Biochemist: This site on the toxin CcdB from Acetobacteraceae mixes greasy side chains with polar loops and a charged arginine. How does an antibody Fv cover the former while satisfying the latter?

The target sequence is: MQHDLFANPSRRSRPLYPLIVALQANIVGGESEMIAPLTPVTPGTPITRLLPIVEHGGGRYAVMFPLMTNLSARLLRHPVGSIAHYRDDLTRALDWLFFGI

The starting Fv is: VH: EVQLVESGGGLVQPGGSLRLSCVASGFTVGSNNMNWVRQAPGKGLEWLSYIDKDLGDKYYADSVKGRFTISRDNAKNSMYLQMNSLRAEDTAVYYCVRRDDNLFSVSENDQNESWGQGTLVTVSS VL: DIVMTQSPLSLPVTPGEPASISCRSSQSVIYLAYNLLDWYLQKPGQSPQLLIYLAILHASGVPDRFSGSGSGTDFTLKISRVEAEDVGVYYCMQGRSGNTFGQGTRLEIK

Co-folded model of the target and the binder:
């Protein structure tokens, strides 16, 4: 589901990226989903449109668009929230990443 | 089980050439970043070269650039280091290294990096 | 090119006591808010093994007594309680511009 948050299924990177967000439009479907990881904001976190800041569960996170990847859709079963209300920020990050605008 | 076996080391005279091989099992060479690292006797580590899994881009340390060439043969699941114009300071144990940089792997075999046992190259008159 | 400097170069430690190894880079190793800084251990007679990557993440099978910290140019590897099997040479390595090792820190018991 687009803009749903999930716990990162990878134990390898979960300490850095506790959450991931699904980015594909729901109509696309398929066996894989495009995702971006989320990391807690720290004083060293760059301020850039590629890293939109969102709030979830009382914490602040940067959405790491340059680290977009795909995962098996079967791993995305239990959403823990949604950042759909940040759609404009998420769209601007994608426009910047792909089109430089 | 992941294994990396280096071969082709030995004694060679200065100015000579040698070709190292790394045969992999338990993973696909073409799907991993593959690397050569060396360690001179009693000395530290030097990362010499790598070949990127995606575009096959190659990196060489300044100490070996122009003299060493990394290559791979995906059909034989092998990686090679061609060493030309060898010098005494190239005397070292040479390690083949596999690196998996997928931060979102969910594999039960969650190894980030695998090293071979090394092969000794001695460059001496 | 990025130069990596480790301190100390030799570290004798009593078993059960903590140990700390410093690594400094000549330039920032930050990429996308995270540090391209890895730690390796080479035990006597063995190939090097990855301990910590991205400054803080444990490689597979690495005990919790090892921890990495730091950011930008200053990094630390800590061992909360040194054990006999921790003996060897520890290397930091940056991956931001090529791959460059520090000089190594030899950890010894007593």

Structural biologist: Every structure here, and every gain, loss or tie, is a computational estimate rather than a measurement. Numbering runs sequentially along each chain, not by an antibody scheme. Binder residues are marked VH or VL, and each variant is built on the best design so far, the template.

Biochemist: What happens with VH F104W + VL Y34L?

Structural biologist: VH Phe104, in CDR-H3, rests against target Asn8, Tyr17, Pro37 and Thr69, and VL Tyr34, in CDR-L1, against target Leu16 and Tyr17. The variant scores above the start and becomes the template. Tryptophan additionally reaches target Ile20 and Leu71, while leucine only grazes the tyrosine's partners, and VH Val106 and VL Leu32 lose some packing. Extra burial or relief of crowding could explain the gain, but this pair cannot separate them.

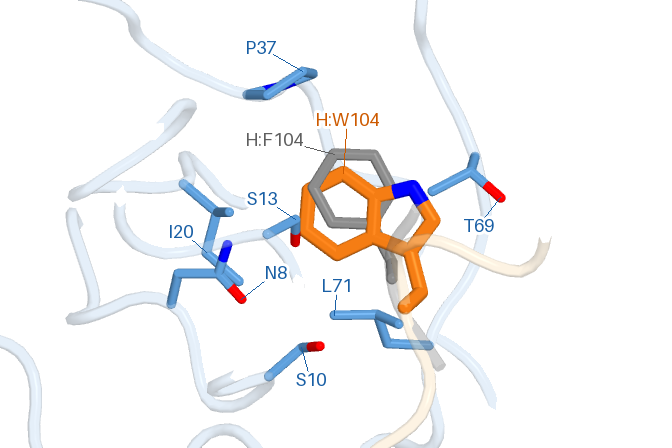
VH F104W, with the old side chain gray, the new one orange, and target residues including Ile20, Pro37 and Leu71 blue. Each close-up shows one of several predicted models, with close polar atoms joined by dashes; the text follows the consensus of the predictions, so the two can differ.

Biochemist: And VL L57Y, in CDR-L2?

Structural biologist: The leucine lies on the target's helical Pro15 and Leu16. Tyrosine scores far below the template. No reliable pose emerges, so I can only suspect that the long, rigid ring fits poorly against that helix.

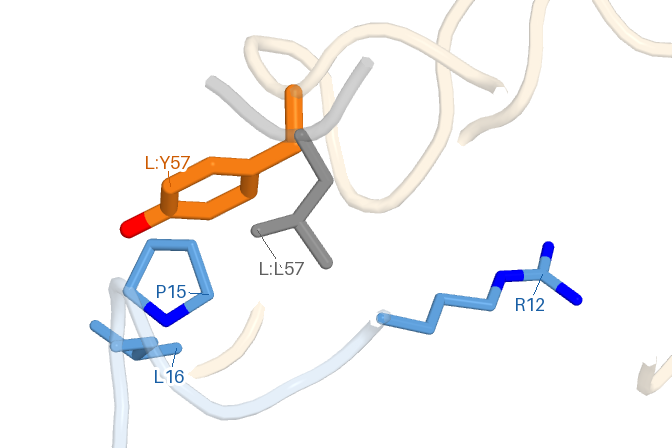
VL L57Y beside target Arg12, Pro15 and Leu16.

Biochemist: What about VH S105P, in CDR-H3?

Structural biologist: The serine touches target Arg12 and hydrogen-bonds through its backbone to target Ser10. Proline scores above the template and is carried forward. The pose shifts, and proline packs against target Ser13 with a backbone hydrogen bond to it. VH Leu103 gains a backbone bond to target Tyr17 and contact with Leu67, and VH Trp104 reaches target Ile35. Target Arg12 loses its hydrogen bonds to VH Asp100 and Asn102, along with the aspartate's salt bridge. Proline's constrained backbone may favor a loop shape that buries more nonpolar surface.

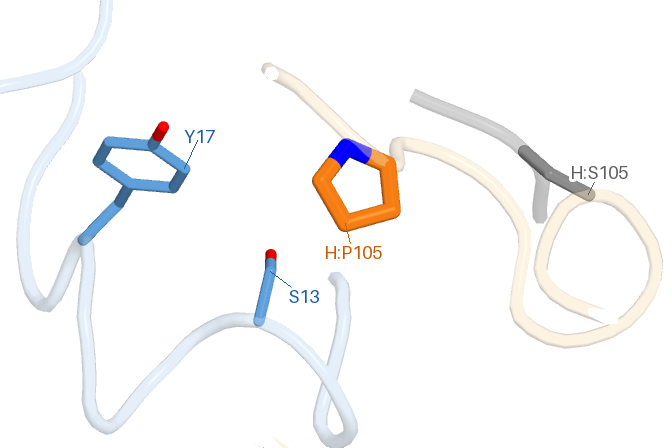
VH S105P near target Ser13 and Tyr17, with the old binder laid onto the new pose.

Biochemist: How does VL I30V + VL L34Y fare?

Structural biologist: In CDR-L1, VL Ile30 brushes target Gly44, while VL Leu34 now sits against target Leu16, Tyr17 and Met64. This pair scores far below the template. The complex is too uncertain to read contacts from, and either substitution could be responsible.

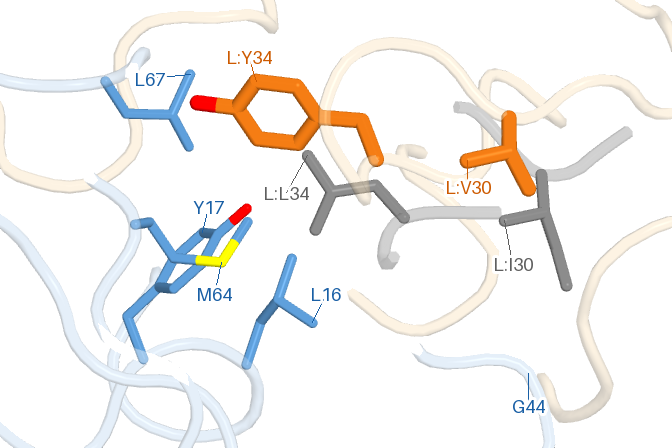
VL I30V + VL L34Y with target Leu16, Tyr17, Gly44 and Met64.

Biochemist: And VH S107R + VL I30Q?

Structural biologist: VH Ser107, in CDR-H3, has no consistent partner, and VL Ile30 has just that light touch on target Gly44. Together the substitutions score below the template. Arginine hydrogen-bonds to target Thr69 and the backbone of Asn70, and glutamine settles against Gly44. The new bonds may not repay the cost of stripping water from polar groups, though neither substitution can be singled out.

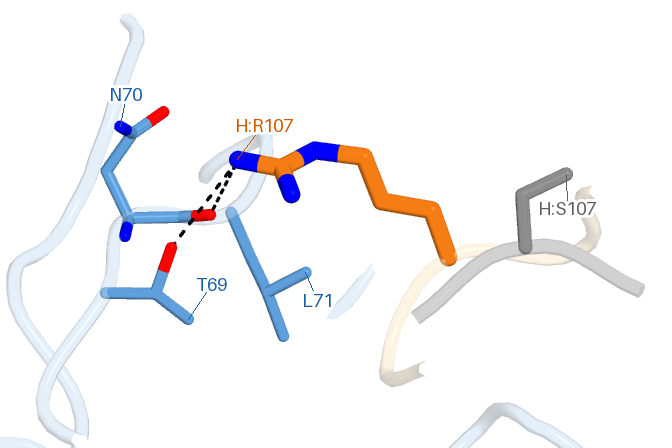
VH S107R with target Thr69, Asn70 and Leu71.

Biochemist: What does VL L32Q do?

Structural biologist: This CDR-L1 leucine leans on target Pro66. With glutamine, the design scores below the template. That contact persists and VL Ala33 gains one with target Met64, but VH Glu108 loses a backbone hydrogen bond to target Arg12. An amide is probably a poorer partner than leucine for the nonpolar proline ring.

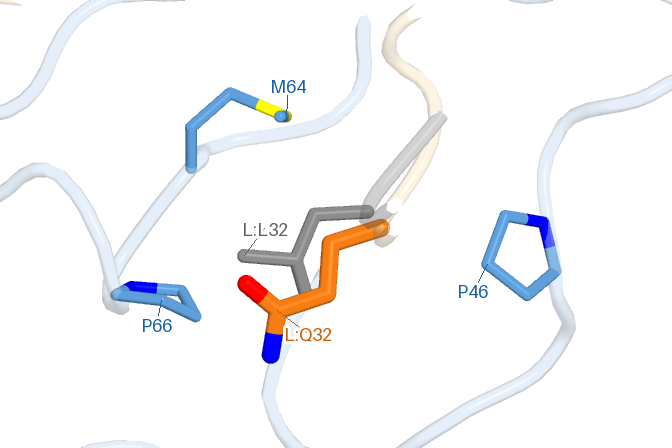
VL L32Q near target Pro46, Met64 and Pro66.

Biochemist: What about the framework substitution VL Y53L?

Structural biologist: In this pose the tyrosine only skims target Arg12. The variant scores about level with the template, which stays. Leucine makes no lasting contact, VH Glu108 gains a salt bridge to target Arg12, and VH Pro105 loses its hydrogen bond to target Ser13. The ring seems to contribute little, and the other changes may cancel.

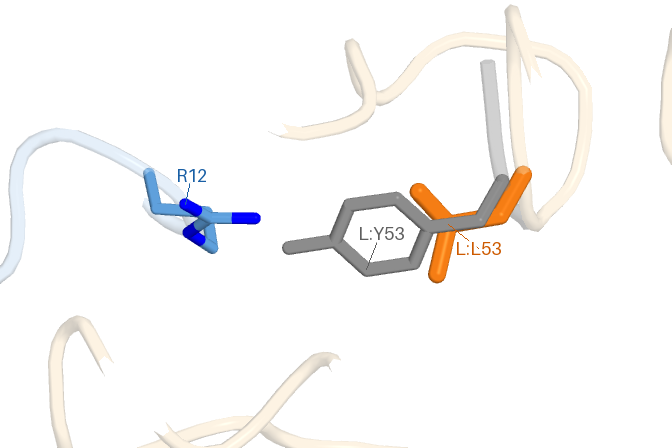
VL Y53L beside target Arg12.

Biochemist: And VL L54F, in CDR-L2?

Structural biologist: The leucine presses on target Leu16. Phenylalanine scores far below the template. It still meets Leu16, and VH Asp110 even gains a salt bridge to target Arg12, so the contacts do not explain the drop. A broad ring may simply be an awkward shape here.

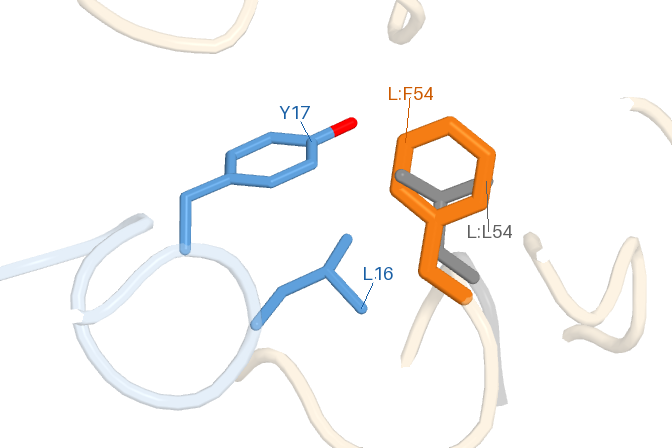
VL L54F with target Leu16 and Tyr17.

Biochemist: How does VL L34Y behave alone?

Structural biologist: It replaces the leucine that meets target Leu16, Tyr17 and Met64 with the starting residue. The result scores far below the template, with no dependable pose. Tyrosine may no longer fit in the shifted interface. This substitution would suffice to explain the earlier drop with VL I30V, leaving valine's own effect unknown.

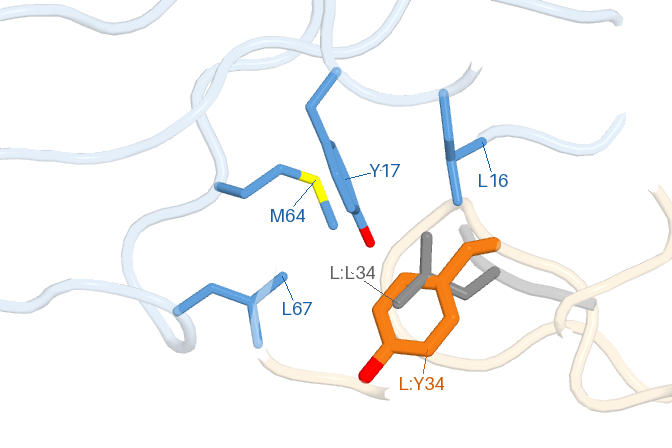
VL L34Y among target Leu16, Tyr17, Met64 and Leu67.

Biochemist: What about VL I30T?

Structural biologist: The isoleucine makes only glancing contact with target Gly44. Threonine scores below the template. It touches Gly44 just as lightly, but VH Trp104 loses target Tyr17 and Ile20 while VH Pro105 picks up Tyr17. The cost may therefore be indirect, through the seating of CDR-H3.

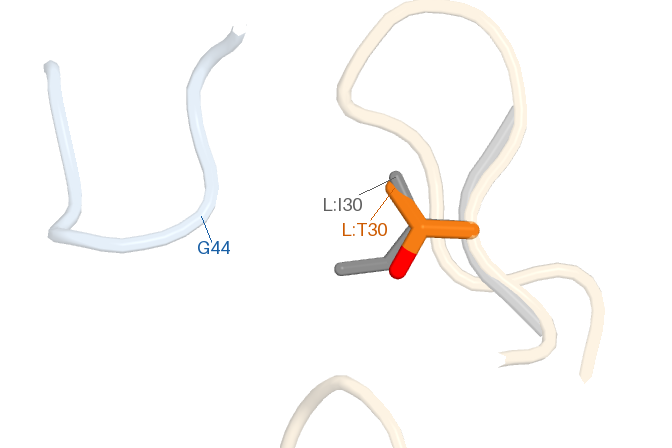
VL I30T next to target Gly44.

Biochemist: And VH W104F?

Structural biologist: The tryptophan spans target Asn8, Tyr17, Ile20, Ile35, Pro37, Leu67 and Thr69. Restoring phenylalanine scores above the template, and this variant takes its place. The smaller ring gives up Asn8 and Ile20 but retains the rest, suggesting that fit matters more than reach. It also hints that VL Y34L drove the first gain, although the pose has changed since.

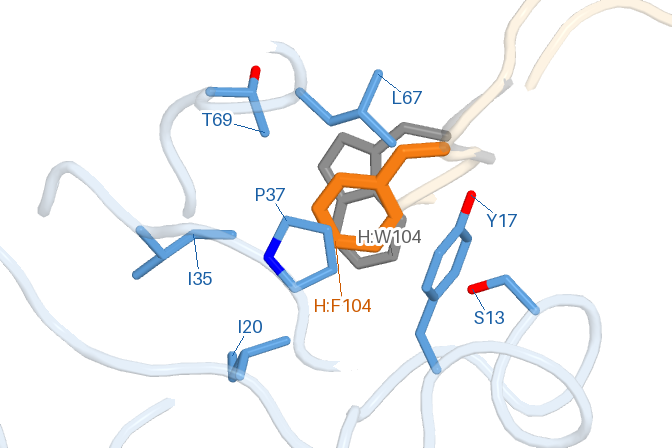
VH W104F among target Tyr17, Ile20, Ile35, Pro37, Leu67 and Thr69.

Biochemist: What does VH F104M do?

Structural biologist: Phenylalanine occupies a pocket formed by target Tyr17, Ile35, Pro37, Leu67 and Thr69. Methionine scores far below it and merely grazes Thr69. VH Leu103 loses its hold on target Tyr17 and Leu67, although VH Pro105 gains contact with Tyr17 and VH Asp110 pairs with target Arg12. A flexible chain apparently cannot fill the space as a flat ring does.

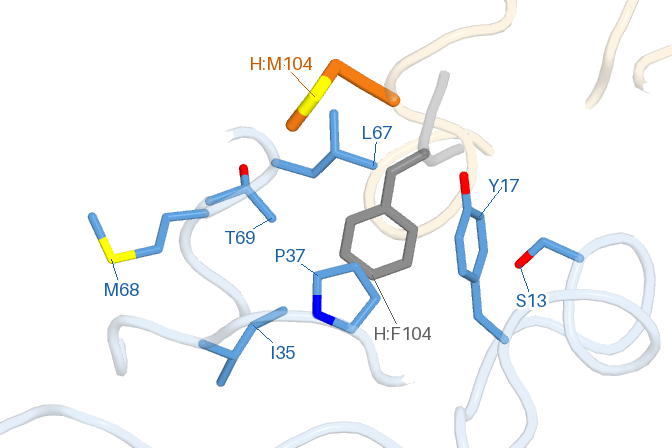
VH F104M with target Tyr17, Ile35, Pro37, Leu67 and Thr69.

Biochemist: And next door, VH L103M?

Structural biologist: The leucine contacts target Leu67, and its backbone hydrogen-bonds to target Tyr17. Methionine roughly ties with the template and is not adopted. Both interactions survive, plausibly because one uses the main chain and the other accepts a similarly sized nonpolar group.

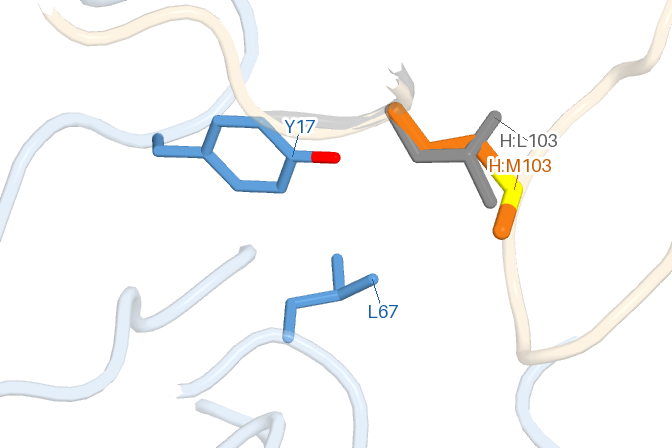
VH L103M beside target Tyr17 and Leu67.

Biochemist: How about VH F104L + VL L57W?

Structural biologist: VH Phe104 fills its pocket, and VL Leu57 covers target Ser13, Pro15 and Leu16. The combination scores far below the template and yields no trustworthy pose. Two nonpolar patches change at once, so the loss cannot be apportioned.

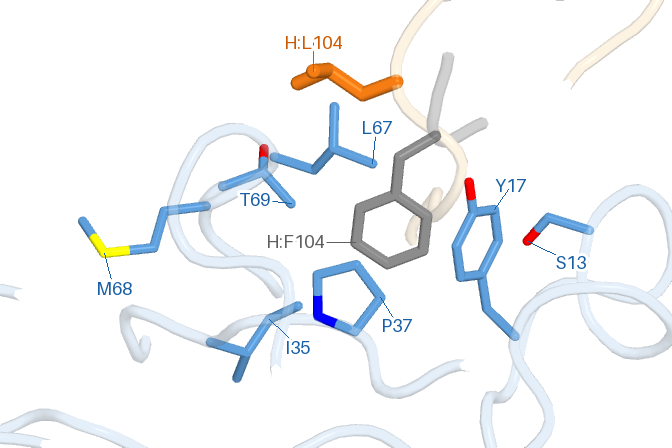
VH F104L with target Tyr17, Ile35, Pro37, Leu67 and Met68.

Biochemist: What happens with VH F104K?

Structural biologist: The ring's partners, including target Ile35, Pro37 and Leu67, are largely nonpolar. Lysine scores far below the template. Its placement is uncertain, but burying a charge there without a counter-charge would probably be costly.

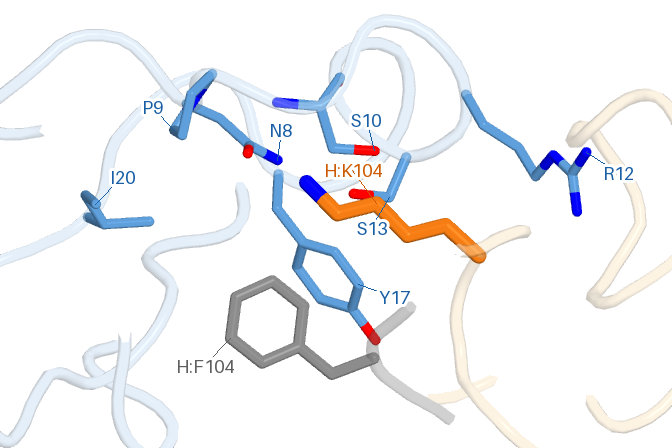
VH F104K laid onto the earlier design's pose, near target Asn8, Ser10, Arg12 and Tyr17.

Biochemist: And VH F104L by itself?

Structural biologist: Phenylalanine bridges from target Tyr17 to the strand residues Ile35, Pro37 and Thr69. This variant scores far below the template. Leucine keeps only a faint touch on Tyr17, so being hydrophobic seems insufficient without the ring's length and flat face.

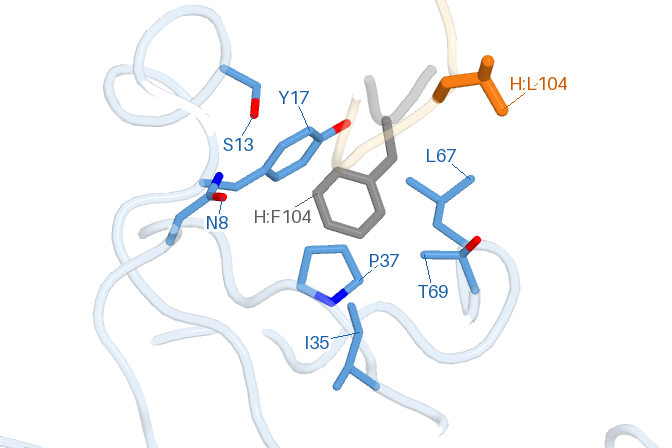
VH F104L among target Asn8, Tyr17, Ile35, Pro37 and Thr69.

Biochemist: What about VH F104Y?

Structural biologist: That adds a hydroxyl to the ring lying among target Tyr17, Ile35, Pro37, Leu67 and Thr69. Tyrosine scores far below the template. Of those partners only Leu67 remains, and VH Pro105 trades packing against target Ser13 for Tyr17 and Pro37. The pocket probably offers the hydroxyl too little room or no suitable partner.

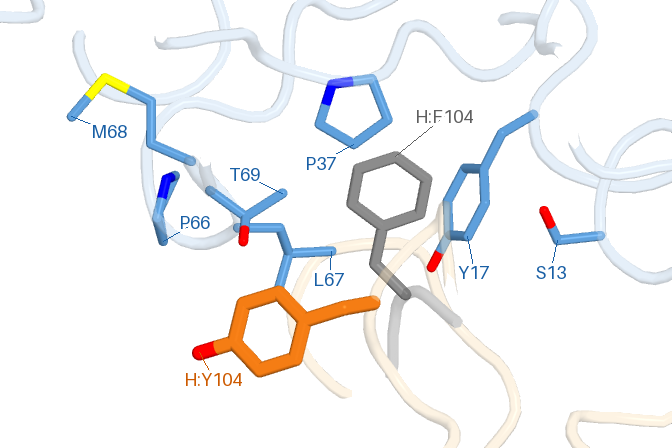
VH F104Y near target Ser13, Tyr17, Pro37 and Leu67.

Biochemist: Which design is best overall?

Structural biologist: It is the template reached with VH W104F, which differs from the start only by VH S105P + VL Y34L. It scores far above the start, and its interface is predicted with confidence.

Its sequence is: VH: EVQLVESGGGLVQPGGSLRLSCVASGFTVGSNNMNWVRQAPGKGLEWLSYIDKDLGDKYYADSVKGRFTISRDNAKNSMYLQMNSLRAEDTAVYYCVRRDDNLFPVSENDQNESWGQGTLVTVSS VL: DIVMTQSPLSLPVTPGEPASISCRSSQSVIYLALNLLDWYLQKPGQSPQLLIYLAILHASGVPDRFSGSGSGTDFTLKISRVEAEDVGVYYCMQGRSGNTFGQGTRLEIK

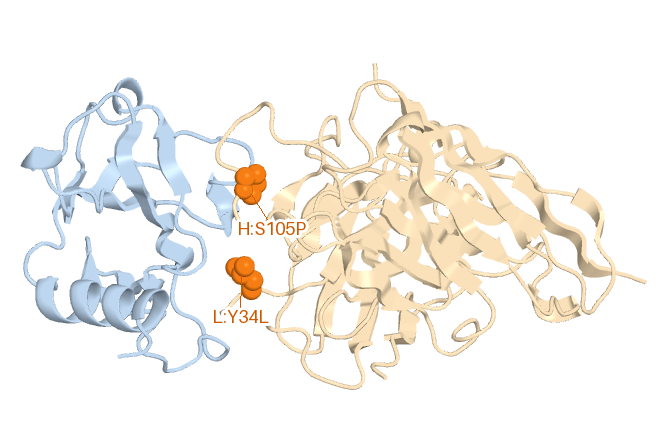
The whole final complex, with the target pale blue, the binder pale orange, and side chains that differ from the start as orange spheres.

Biochemist: So what does this target want from a binder?

Structural biologist: The predictions favor closely fitted nonpolar packing, centered on phenylalanine at VH 104 among target Tyr17, Ile35, Pro37, Leu67 and Thr69. Beside it, they favor proline at VH 105, with backbone hydrogen bonds to target Ser10 and Ser13, and leucine or methionine at VH 103. Leucines at VL 34, 54 and 57 suit the surface around target Leu16, while VL Leu32 and Ile30 do better than the polar replacements tried. VL Tyr53 tolerates leucine.

They disfavor tyrosine at VL 34 or 57, phenylalanine at VL 54, and methionine, leucine, lysine or tyrosine at VH 104, where tryptophan is second best. Extra hydrogen bonds, or salt bridges to target Arg12, do not by themselves improve predicted binding, so the modelled priority is to preserve the nonpolar fit.